Designing a minibinder against an OmpR/PhoB-type domain

The starting design is a 65-residue minibinder that lays its first helix against an OmpR/PhoB-type domain-containing protein from Sphingomonadales, with some support from its second helix.

Target: MLSNHNFIPDVTACFCPNCGCNLRESERLAYGNIVIDERGDLWFEGQPLLLTRCQHLIVEALVRAKGRGLTRSFLATIIGGEIYDQTISKYIQRARDSFRHIEPGFDQITSLRGFGAYRWECRTSL

Starting design: NDYSFYLKLRIKRKMMDLVEDFVDELIDILDRMERKGIMSSRAVKIIKNLLFEFYDDSLKFINSL

The predicted pose of the binder on its target:
Amino acid sequence: MLSNHNFIPDVTACFCPNCGCNLRESERLAYGNIVIDERGDLWFEGQPLLLTRCQHLIVEALVRAKGRGLTRSFLATIIGGEIYDQTISKYIQRARDSFRHIEPGFDQITSLRGFGAYRWECRTSL
Amino acid sequence: NDYSFYLKLRIKRKMMDLVEDFVDELIDILDRMERKGIMSSRAVKIIKNLLFEFYDDSLKFINSL
Repeated sequence: MLSNHNFIPDVTACFCPNCGCNLRESERLAYGNIVIDERGDLWFEGQPLLLTRCQHLIVEALVRAKGRGLTRSFLATIIGGEIYDQTISKYIQRARDSFRHIEPGFDQITSLRGFGAYRWECRTSL
Repeated sequence: NDYSFYLKLRIKRKMMDLVEDFVDELIDILDRMERKGIMSSRAVKIIKNLLFEFYDDSLKFINSL
């Protein structure tokens, strides 16, 4: 278990006992033209990207997977267990639409046809 | 980048979540009524198109605040 309230030095996550925030694993991730900041907010091409909770969780999972494919079933578990597979594709498309308001040519969420999965494709900032 | 910027972002997200949850729940209800033969596919399509427009307009408005 990574949660530990004792004074034990360790390199794993440290959780606040009052709010439960991960003081260590909230680290900033910069992955090409997308950034997940320490607060968990998304920045695309240097601009804040506001997504709904479900869209945000999916996009963050895809970015943190760094190009590995994530199945619709796995993404459904991240959002909350009663989500059907077709619901995931709906959120993916809405997320794509939101990215396209910043970059009309956005193509960085790839469908892995035949696998029922998606991946984030890294691009450099323009 | 101050407190008011992040508070505004959080409020906007909560508003967008409420809209999305409402639209998605109603779409699920419409799909069930169509499958059970209670509503025609034409009626369901008309209502879904209105919901899609409401979703897009609402998110656009919330983002502009």

Helix 1 runs from the target's Asp41 and Trp43, across its Leu50–Thr52 loop, to its basic residues Lys90 and Arg94. All structures and effects here are computed predictions, untested by experiment. Each step is compared with the reference, the best design so far.

Step 1. Q: What does F52E do in helix 2? A: It is predicted to boost binding and is carried forward. Neither Phe52 nor Glu52 contacts the target steadily, so contacts do not explain the gain. An acid may simply suit the positive charge around target Arg94.

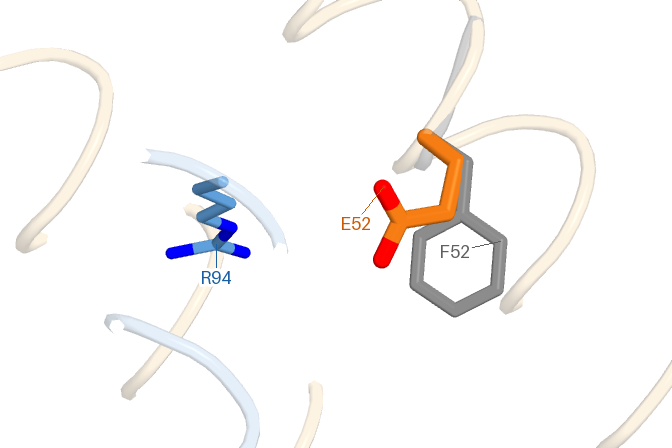
F52E near target Arg94, with the old binder laid onto the new pose, the old side chain gray, the new one orange and target residues blue. Here and below, any dashes link polar atoms that lie close in one sampled model; the text goes by what most predictions agree on, which may be fewer bonds.

Step 2. Q: How does Y6W+R13S+D17Y fare in helix 1? A: Predicted binding is greatly diminished, and the reference stands. Trp6 keeps Tyr6's contact with target Arg39 and adds Trp43. However, Ser13 loses Arg13's hold on target Leu50 and His56, and Tyr17 lacks Asp17's hydrogen bond to the target backbone. Binder Glu20 also loses its salt bridge to target Arg94. No single substitution can be blamed from this step.

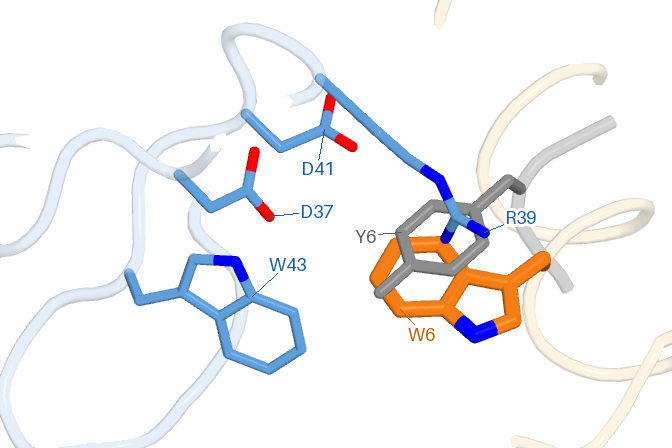
Y6W beside target Asp37, Arg39, Asp41 and Trp43.

Step 3. Q: What about R13S alone? A: It is predicted to diminish binding sharply and is dropped. Arg13 lies against target Leu50 and His56 and hydrogen-bonds to the histidine, whereas serine only grazes target Leu51. Arginine's reach and polar tip seem necessary, and their loss could account for step 2.

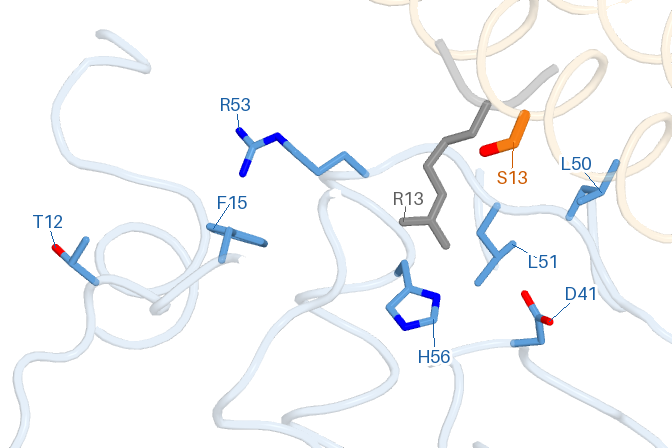
R13S among target residues including Leu50, Leu51 and His56.

Step 4. Q: What follows from D56N+N63Q in helix 2? A: Predicted binding is about the same, so neither is kept. Position 56 has no stable contact as either residue. Gln63 hydrogen-bonds to the backbone of target Leu50, which Asn63 merely brushes, showing that an added bond need not improve a design.

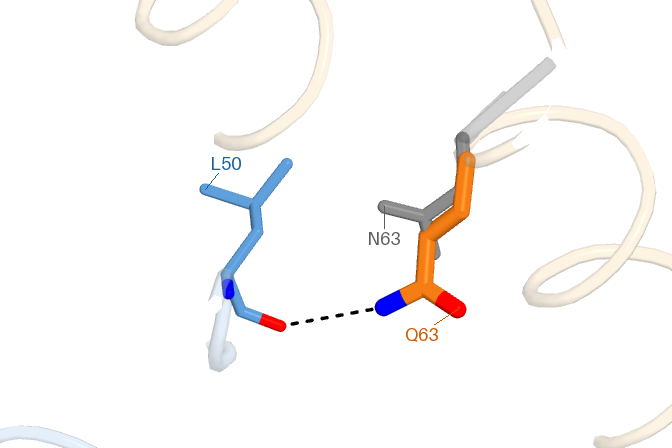
N63Q next to target Leu50.

Step 5. Q: How does L9Q+D17T+E52I, spanning both helices, compare? A: It greatly diminishes predicted binding and is discarded. The variant cannot be placed reliably, so its contacts are unknown. In the reference, Leu9 skims target Asp41 and Leu50, and Asp17 hydrogen-bonds to the backbone of target Arg53. Disturbing these, or removing the acid gained in step 1, could contribute.

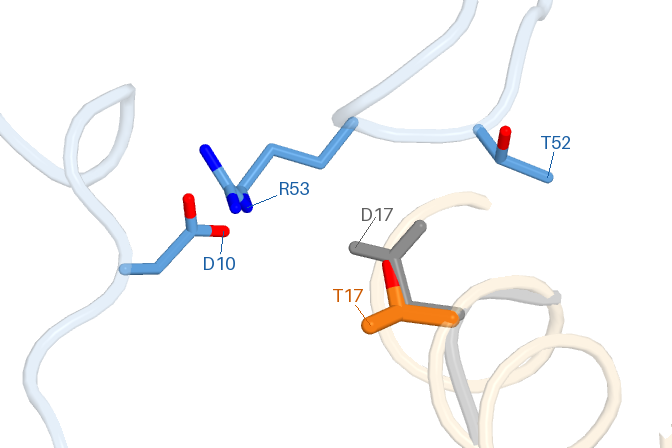
D17T near target Asp10, Thr52 and Arg53, with the variant laid onto the earlier pose.

Step 6. Q: What does D31L do, late in helix 1? A: It leaves predicted binding essentially unchanged and is not adopted. Asp31 just reaches target Gln86, and leucine finds no lasting partner. The position probably lies beyond the useful interface.

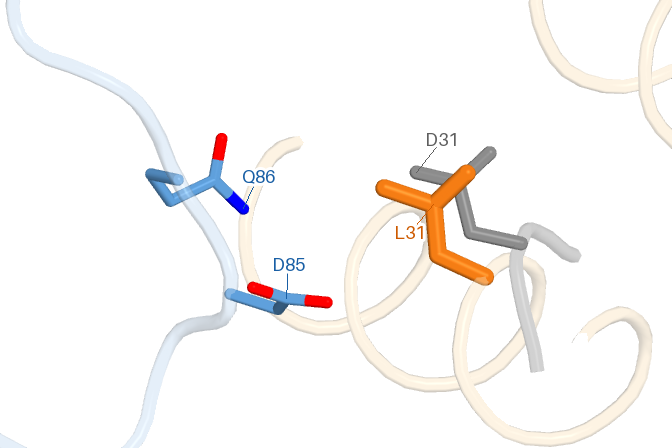
D31L near target Asp85 and Gln86.

Step 7. Q: What comes of Y6F+R10V+K12W, early in helix 1? A: Modelled binding is much diminished, and the reference stays. Tyr6 rests on target Arg39, Arg10 pairs with target Asp41, and Lys12 lies on target Leu50. Their replacements are all more hydrophobic, which may suit this partly charged surface poorly, but the variant's placement is too uncertain to tell.

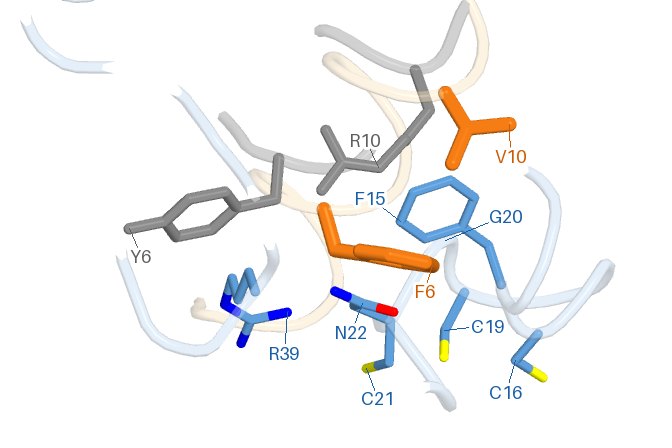
R10V+Y6F near target residues including Phe15 and Arg39, with the variant laid onto the earlier pose.

Step 8. Q: How does Y3D+V23R fare in helix 1? A: The pair is predicted to diminish binding severely and is set aside. Tyr3 hydrogen-bonds to the backbone of target Asn18 and touches its neighbor Cys19, while Val23 grazes target Arg94. No dependable arrangement emerges for the variant. Losing the ring and placing an arginine near another are both plausible causes.

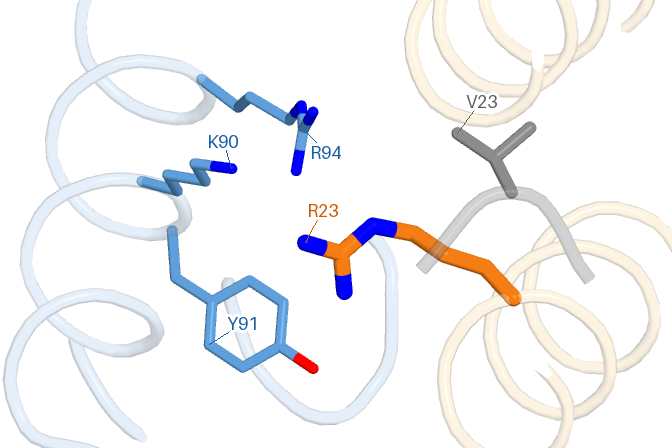
V23R with target Lys90, Tyr91 and Arg94.

Step 9. Q: What happens with M16L+L59A, one substitution in each helix? A: Predicted binding gets a boost, and both enter the reference. Leu16 keeps Met16's contacts with target Leu50 and Thr52, though not Leu51. Ala59 lightly meets target Leu50 and His101, where Leu59 had no regular partner. Binder Tyr55 now reaches target Thr52, and binder Asp56 hydrogen-bonds to target His101 despite nearing the like charge of target Asp97. The smaller alanine may let helix 2 settle closer, though its effect is not isolated.

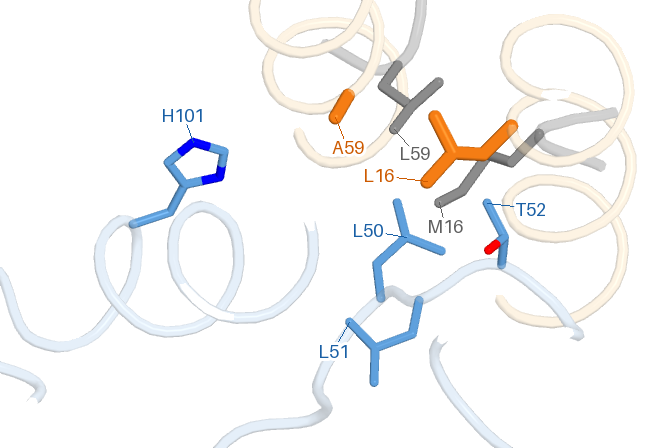
M16L+L59A with target Leu50, Leu51, Thr52 and His101.

Step 10. Q: What is the effect of D24S+N63T? A: It is predicted to diminish binding and is not kept. In helix 1, Ser24 retains the hydrogen bond to target Tyr91 but loses Asp24's salt bridges to target Lys90 and Arg94. Position 63 shifts from target Leu50 to His101, and binder Asp56 loses its bond to that histidine. The missing charge is a likely cause, but either substitution could matter.

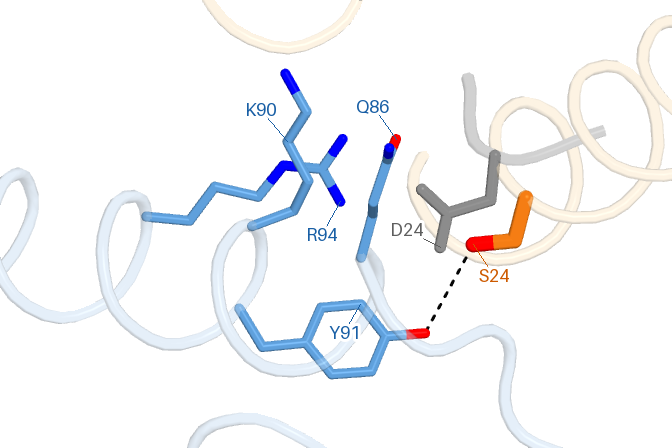
D24S with target Gln86, Lys90, Tyr91 and Arg94.

Step 11. Q: What does Y55F do in helix 2? A: Predicted binding holds about level, and the reference keeps tyrosine. Either ring sits against target Thr52 and Arg94, so the hydroxyl's bond to target Gln55 appears dispensable. Contacts elsewhere are both gained and lost, which may mask a cost.

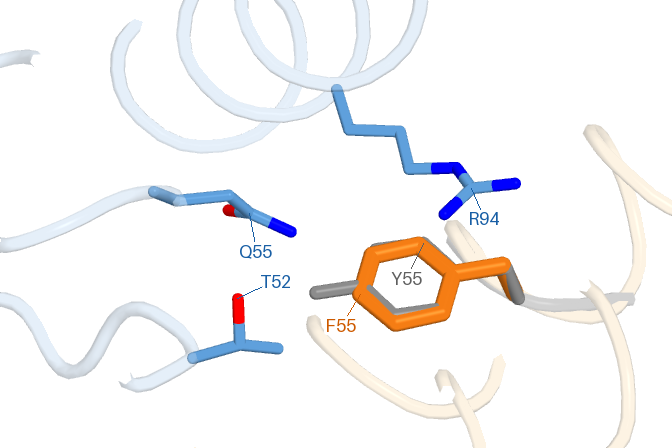
Y55F with target Thr52, Gln55 and Arg94, the old binder laid onto the new pose.

Step 12. Q: How does Y6R+K12L+D28E, along helix 1, compare? A: Expected binding is greatly diminished, so all are dropped. The binder sits differently: position 6 leaves target Arg39, Asp41 and Trp43, and position 12 leaves target Leu50. Unlike the unengaged Asp28, Glu28 forms a salt bridge with target Arg72 and hydrogen bonds around target Ser89. These apparently cannot make up for the original fit.

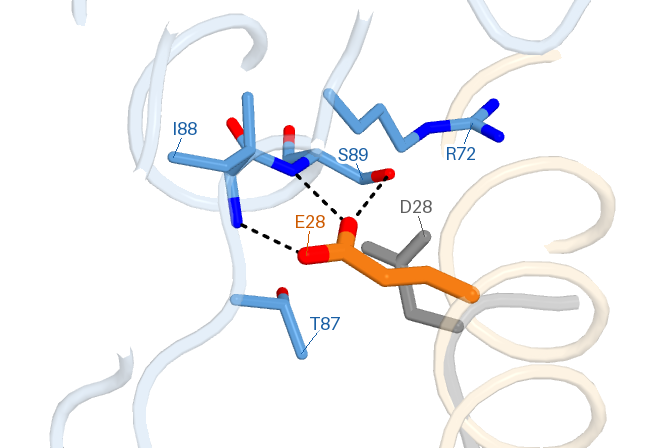
D28E with target Arg72, Thr87, Ile88 and Ser89, the old binder laid onto the new pose.

Step 13. Q: What follows from D17F, midway along helix 1? A: Little changes in predicted binding, and Asp17 stays. Phenylalanine gives up the hydrogen bond to the backbone of target Arg53, keeps touching target Thr52 and adds target Pro17. New packing may offset the lost bond.

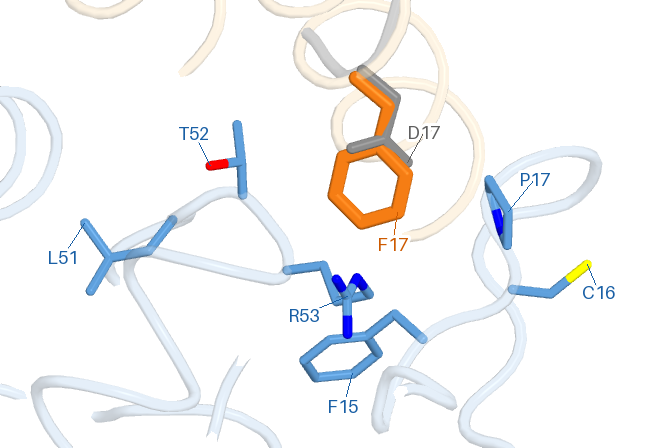
D17F near target residues including Pro17, Thr52 and Arg53, the old binder laid onto the new pose.

Step 14. Q: What comes of L9Q+I27E+Y55F? A: The combination is predicted to boost binding and becomes the reference. In helix 1, Ile27 only skims target Lys90 and Arg94, whereas Glu27 forms salt bridges with both. Position 9 remains marginal, and Phe55 keeps its ring on target Thr52 and Arg94. Since Y55F alone is neutral, the added acid is the likeliest explanation, although it is not separated from L9Q.

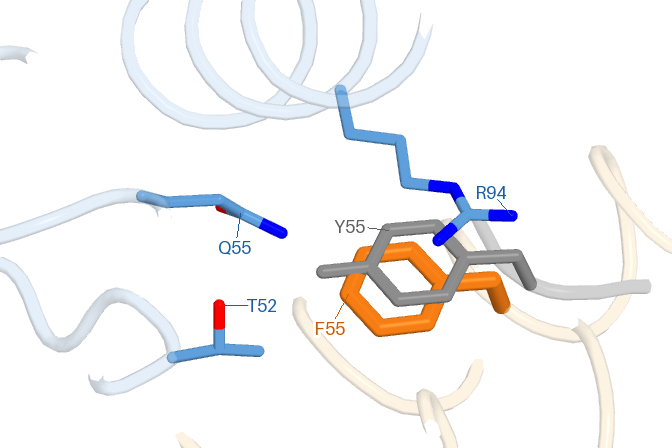
Y55F beside target Thr52, Gln55 and Arg94.

Step 15. Q: What does R10H do? A: Computed binding scarcely moves, and Arg10 is retained. Arginine pairs with target Asp41 and hydrogen-bonds to the backbone of target Arg39, while histidine makes no persistent contact. These bonds may add little, perhaps because water competes for them.

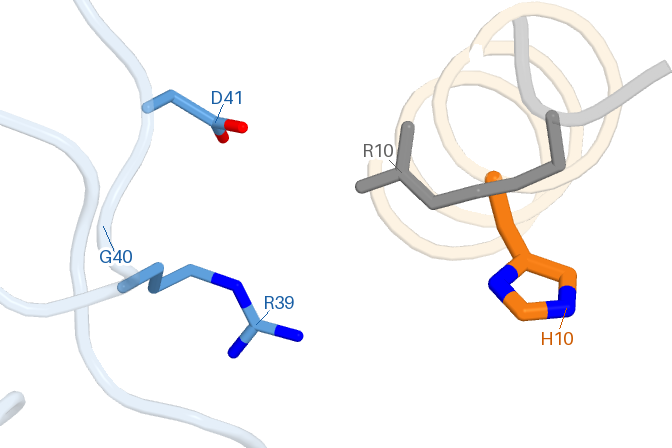
R10H with target Arg39, Gly40 and Asp41.

Step 16. Q: How does L16M+D21G fare in helix 1? A: Predicted binding is similar, and the reference stands. Methionine and leucine both cover target Leu50, Leu51 and Thr52, and neither Asp21 nor Gly21 engages the target steadily. Position 16 seems to accept either hydrophobic residue, hinting that L59A matters more in step 9.

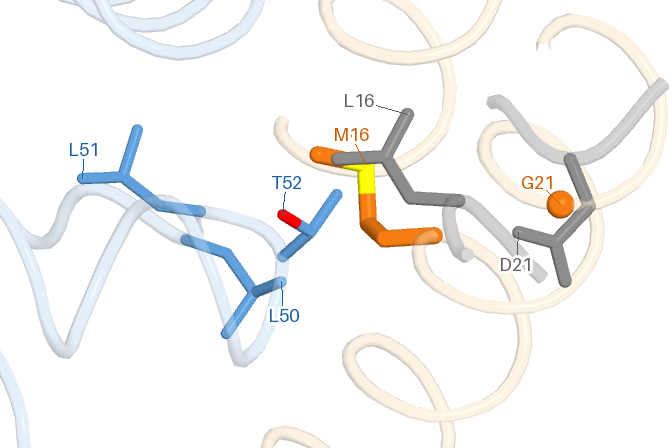
L16M+D21G with target Leu50, Leu51 and Thr52.

The best design comes from step 14 and carries L9Q+M16L+I27E+F52E+Y55F+L59A. Together, these substitutions are predicted to boost binding greatly over the start, and the interface is modelled with confidence.

Final design: NDYSFYLKQRIKRKMLDLVEDFVDELEDILDRMERKGIMSSRAVKIIKNLLEEFFDDSAKFINSL

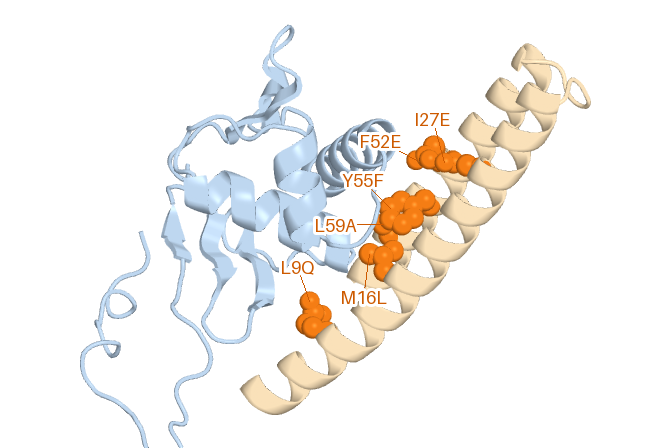
The final complex, with the target pale blue, the binder pale orange and side chains that differ from the start as orange spheres.

The predictions favor a binder that brings acids to the target's Lys90 and Arg94. Binder Asp24 and Glu27 pair with both, while Glu20 and Glu52 pair with the arginine. At the target's Leu50–Thr52 loop, they favor leucine or methionine at binder position 16, alongside a long Arg13 that reaches target His56. Helix 2 appears best served by an aromatic ring at position 55 and possibly a small residue at 59. Binder positions 10, 17, 21 and 31 each tolerate at least one quite different side chain.

The clearest thing to avoid is shortening binder Arg13 to serine. Less certainly, because the substitutions come in groups, the predictions disfavor removing acids or adding positive charge near the target's basic patch, and replacing several contacting residues early in helix 1 at once.